# Fitting a minibinder to phosphoribosylpyrophosphate synthetase

Our target is phosphoribosylpyrophosphate synthetase from Bacteroidota, or possibly one domain of it. The site we are looking at combines a short helix, the face of a sheet and the neighboring loops.

Here is the target sequence: MAQTTPIPQMKTLNACLDKMIEQGYTENFKAENGGLQSLDSNKVYSPRDIKVVNFYRFEGISNPDDNSILYVIETSDGKKGTLIDAYGAYADPAVAKLIVDIDEIQKQEHFSEKH

And here is our starting binder, 66 residues long: SEEERARYLFERAREAFGRYMGYLVRNGLLGMEEYKARLRRYFALVEEFEETGSLEALEEAIRVLQ

Every structure and binding effect I describe is computed rather than measured. Each mutant is built on the best design so far, the baseline, and compared with it. Mutations always refer to the binder.

At the outset, the binder's first helix runs from target A91 toward the sheet, its second helix lies against the target helix, and the loop between them reaches target F55 and Y71.

## The connecting loop and its flanking helices

We begin with L30G, which is predicted to weaken binding. The leucine rests against target F55 and Y71, whereas the glycine mutant cannot be placed reliably. Losing that hydrophobic side chain and loosening the loop are both plausible costs.

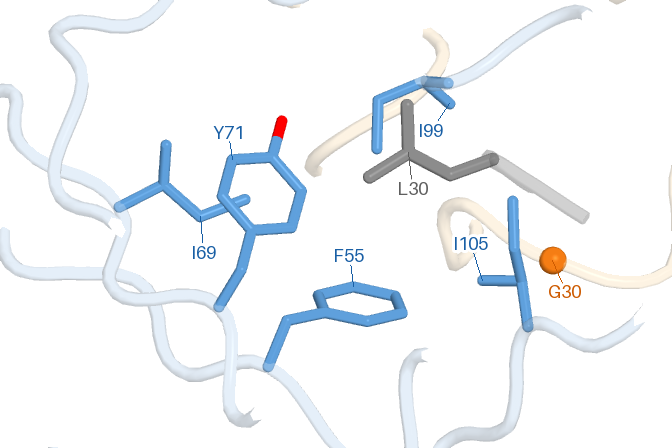
L30G, overlaid on the earlier pose near target F55 and Y71, with the old side chain gray, the new residue orange and target residues blue. Dashes in these pictures mark polar contacts in a single prediction; some don't hold up in repeat predictions, and the text doesn't count them.

Next is F17V, a probable improvement in binding. Phenylalanine lies across target A91, D92, P93 and A96, while valine only grazes P93 and A96. Binder G18 gains a backbone hydrogen bond with target G88, and binder E15 and M21 reach target A89 and I99, respectively. Some contacts go, including the salt bridge from binder R40 to target D101. The smaller residue may let the helix settle differently, and we carry it forward.

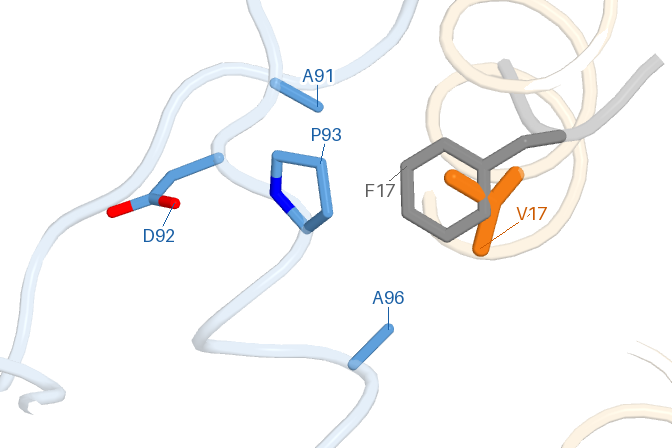
F17V beside target A91, D92, P93 and A96.

Given G18P and L30F together, we would expect greatly diminished binding. The baseline has G18 bonded to target G88 and L30 among target F55, Y71, I99 and I105, but the mutant has no dependable pose. Proline lacks an amide hydrogen and distorts helices, and phenylalanine adds bulk, so either could be responsible.

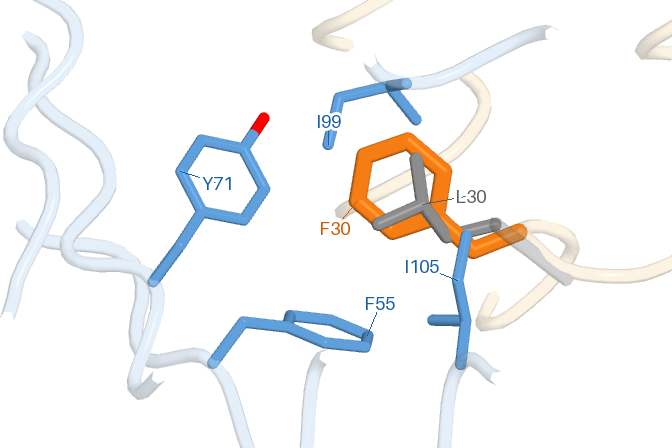
L30F with target F55, Y71, I99 and I105.

L39V strengthens predicted binding. Both side chains touch target V100 from the second helix, so that contact explains little. Nearby, binder K36 gains a hydrogen bond to the backbone of target D103, perhaps through a small adjustment in fit. V39 joins V17 in the baseline.

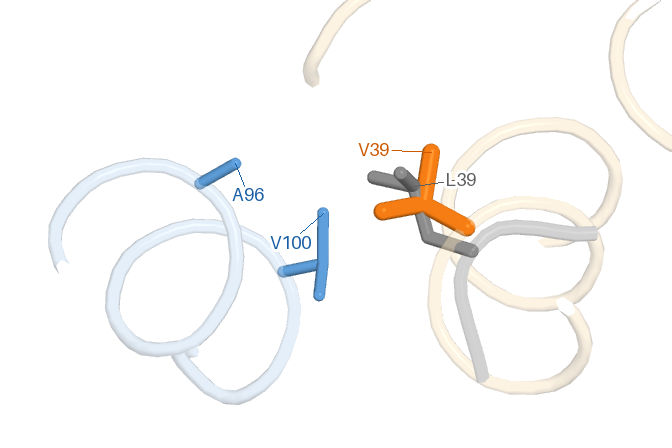
L39V beside target A96 and V100.

Now R19K with L30F: probably a large impairment in binding. Beforehand, R19 only brushes target G88, while L30 sits in its hydrophobic patch. Afterward, no trustworthy arrangement emerges. I suspect L30F, since the other change is conservative, but we have not seen it alone.

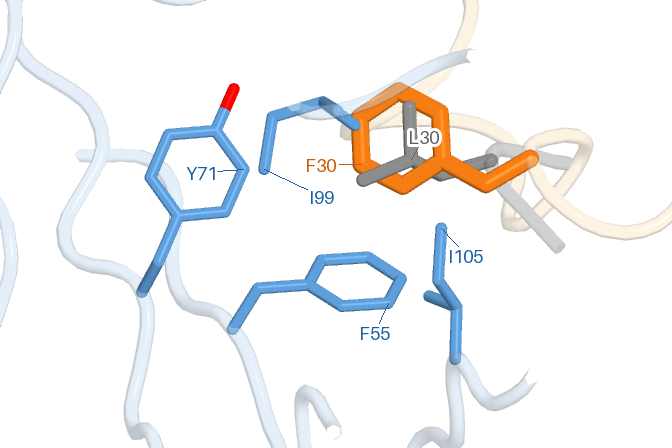
L30F, from the mutant with R19K, near target F55, Y71, I99 and I105.

## Facing the target's sheet and loops

With G22L, the model expects much poorer binding. Glycine's backbone hydrogen bond to target R57 gives way to leucine packing against target Y87. The R40 salt bridge returns, but the binder loses its bonds to target G88 and D103 and its contact with Y71. A side chain this large may push the first helix out of position.

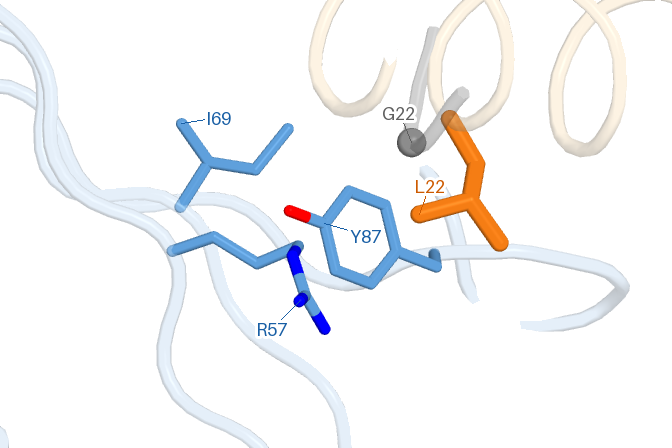
G22L among target R57, I69 and Y87.

M21F with R40H sharply weakens modelled binding. Phenylalanine keeps methionine's contacts with target A96 and I99 and adds V100. Histidine bonds to and touches target D101, where arginine engaged V100. Meanwhile, binder G18 and G22 lose their backbone hydrogen bonds. That disturbance may outweigh the new packing, though we cannot assign it to either mutation.

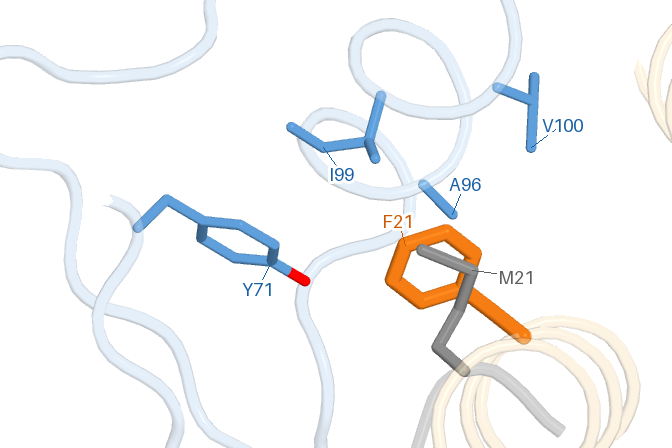
M21F with target Y71, A96, I99 and V100.

For L30W, the forecast is a severe loss of binding. Leucine fits among target F55, Y71, I99 and I105, but with tryptophan the binder's placement becomes uncertain. The double ring may simply be the wrong shape for that space.

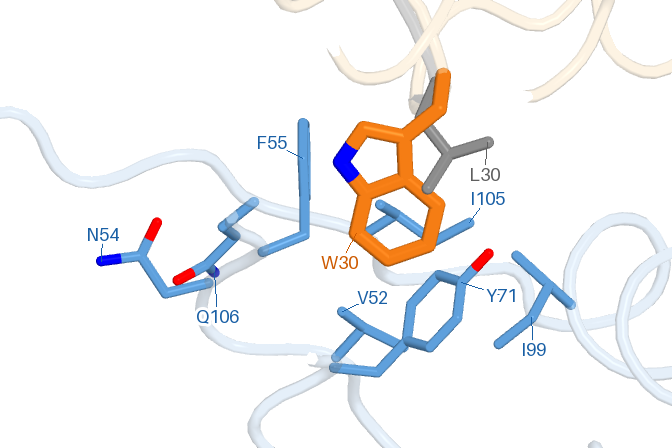
L30W, overlaid on the earlier pose, near target F55, Y71, I99 and I105.

Given G18L and R26W, expected binding is far lower. Leucine touches target A91, but glycine's bond to target G88 disappears, as do the contacts from binder R14 and E15 to target A89. Tryptophan lies against target R57 and E59, removing arginine's like-charge encounter with the former and its salt bridge with the latter. Crowding at 18 and the missing bridge could both matter.

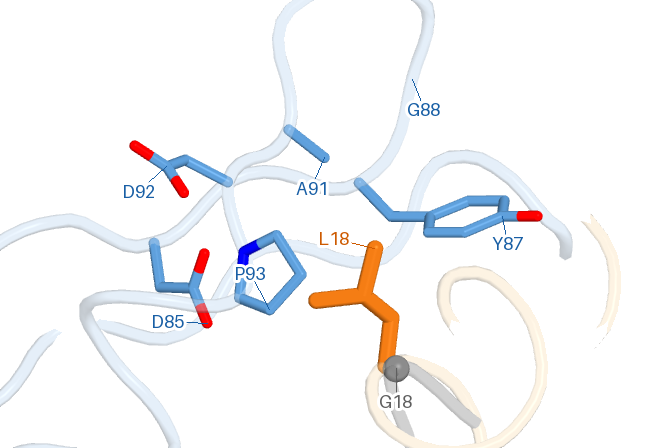
G18L beside target Y87, G88, A91 and D92.

G22A with G31W is predicted to strengthen binding. At 22, the backbone hydrogen bond switches from target R57 to Y87, which the alanine and binder V25 now both touch. At 31, glycine hardly reached target I105, while tryptophan lies against I105 and K107. These gains apparently outweigh losses that include the bond to target G88 and packing against Y71. Both mutations enter the baseline, and we cannot divide the credit.

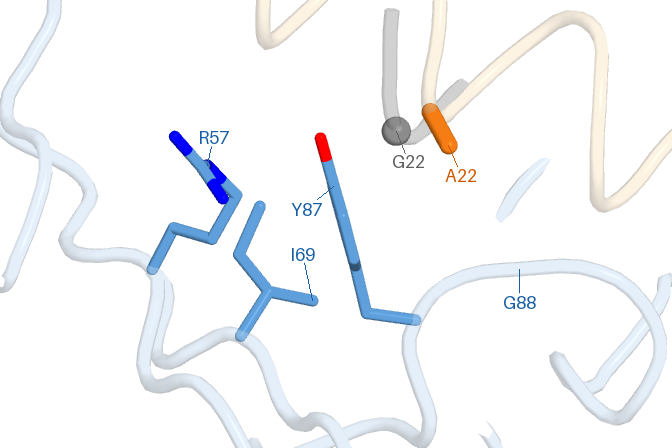
G22A with target R57, I69, Y87 and G88.

## Along the target helix

Take V17Y: probably a major setback for binding. Valine makes only glancing contact with target P93 and A96, and the tyrosine mutant finds no convincing pose. Together with F17V, this suggests that an aromatic ring is too bulky here.

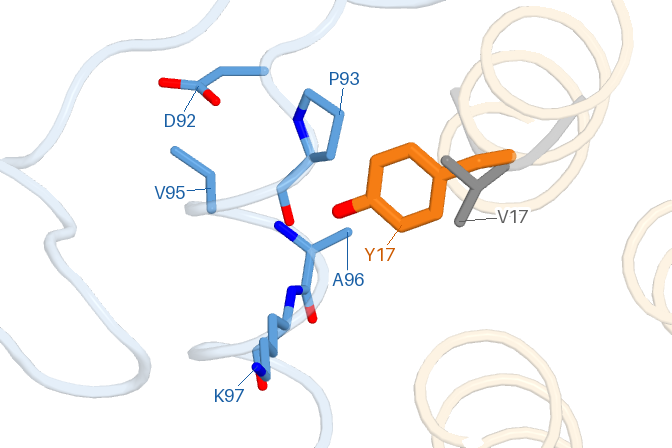
V17Y, overlaid on the earlier pose, beside target D92, P93 and A96.

With K36L, we would expect diminished binding. Leucine keeps the contact with target V100 and touches D103, but it cannot make lysine's hydrogen bond to the backbone of target I102. The binder loop also rearranges, with W31 gaining contacts as L30 leaves target I99 and I105. Lysine seems useful for both its hydrocarbon stem and its polar tip.

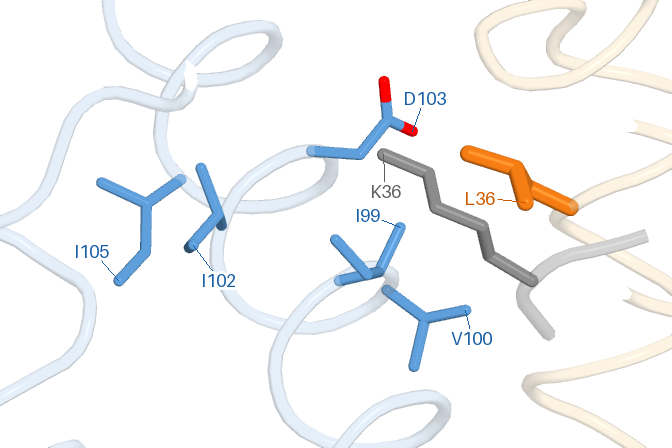
K36L near target V100, I102 and D103.

## The first helix and the loop beside it

A22F with F43W greatly weakens computed binding. In the baseline, A22 engages target Y87, and F43 covers target P93, A96 and K97. With both enlarged, the pose is too uncertain to interpret, although crowding at either position is plausible.

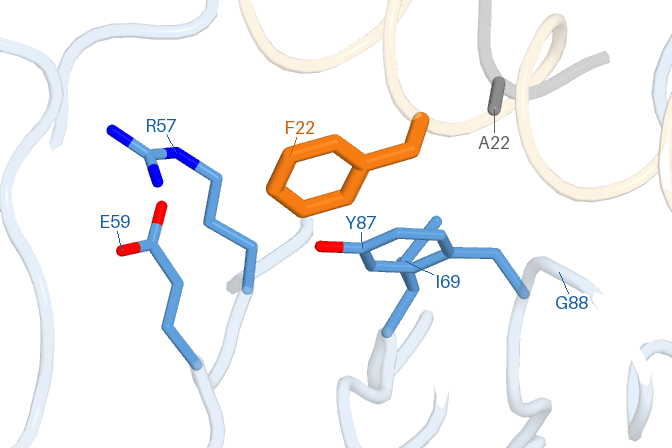
A22F among target R57, E59, I69 and Y87.

L30M is a probable impairment to binding, and a large one. Methionine retains leucine's contacts with target I99 and I105 and even adds F55, so the contacts do not explain the result. Perhaps its flexible chain is a poor substitute for leucine's compact branch.

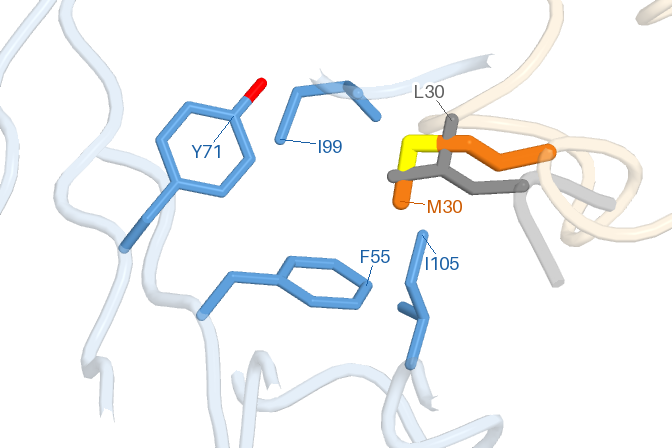
L30M with target F55, Y71, I99 and I105.

Given A22V and W31L, the model expects reduced binding. Valine touches target N67 and Y87 but loses the backbone bond to Y87. Leucine keeps target I105 and trades K107 for F55. Binder E15 and R19 also leave target A89, suggesting a shift of the first helix that either mutation might cause.

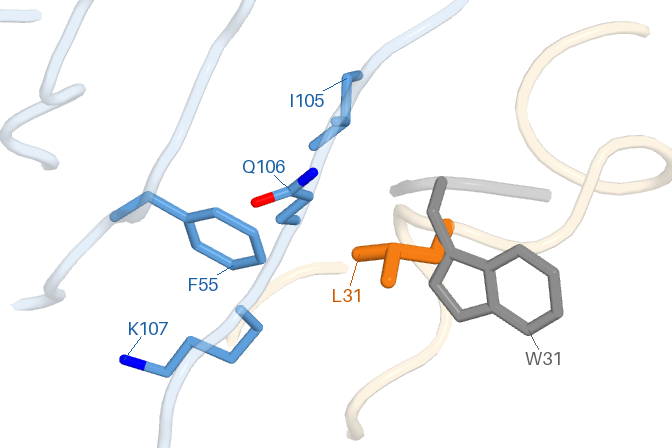
W31L beside target F55, I105 and K107.

L30Y is predicted to weaken binding substantially. Tyrosine keeps target I105 and reaches F55, but gives up I99, and binder W31 loses its own contact with target I105. The ring may disturb how the two loop residues share this surface.

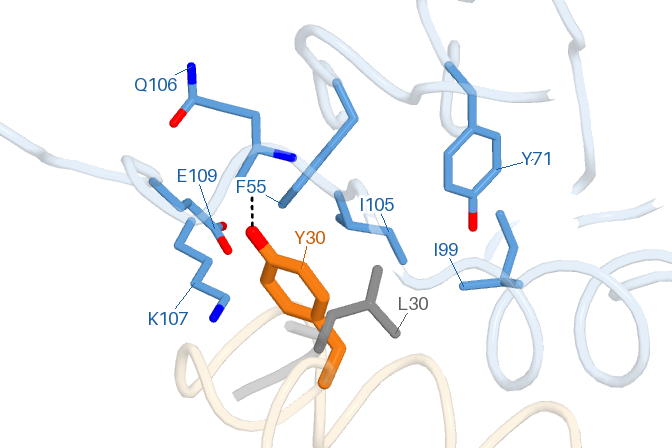
L30Y near target F55, I99, I105 and K107.

And G18A: probably a steep drop in binding. Glycine skims target G88, A89 and A91, while alanine skims only G88. Binder E15 and R19 lose target A89, L30 loses target I105, and binder E33 approaches the like-charged target D103. Even a methyl group appears to obstruct this close approach.

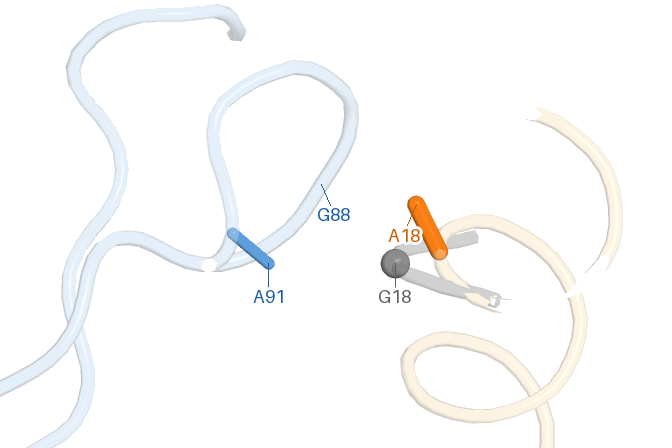
G18A beside target G88 and A91.

## What this target wants

The best design carries F17V, G22A, G31W and L39V, and is predicted to bind far better than the start, with a confidently modelled interface.

Here is its sequence: SEEERARYLFERAREAVGRYMAYLVRNGLLWMEEYKARVRRYFALVEEFEETGSLEALEEAIRVLQ

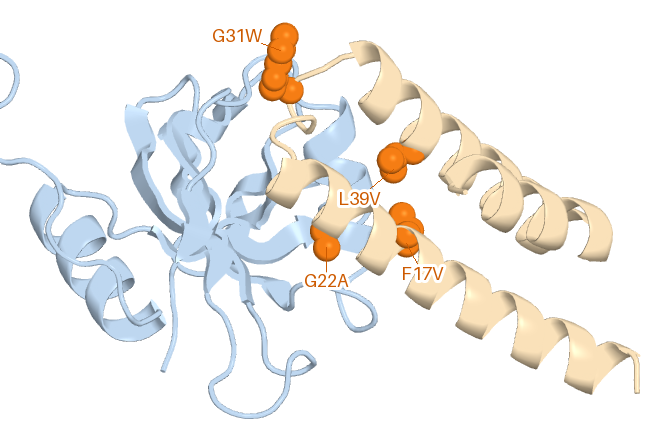
The final complex, with the target pale blue, the binder pale orange and side chains that differ from the start as orange spheres.

So what do the predictions favor? On the binder's first helix, they favor small residues where the target comes close: valine over an aromatic at 17, glycine at 18, and alanine at 22 against target Y87. Around these, binder M21 supplies hydrophobic packing against the target helix, and V25 against target F55, I69 and Y87.

In the loop, they favor leucine specifically at 30, against target I99 and I105. Beside it, tryptophan at 31 spans target I105 and K107, though its benefit is seen only together with A22.

On the second helix, the favored design places V39 against target V100 and F43 across target P93, A96 and K97. Its long, positively charged K36 and R40 donate hydrogen bonds to the target backbone, and R40 also pairs with target D101.

The predictions argue against bulk at 17, 18 and 22, against replacing L30, and against removing the polar tip at 36. On this surface, an added contact often comes at the expense of others, so judge each mutation by the whole interface.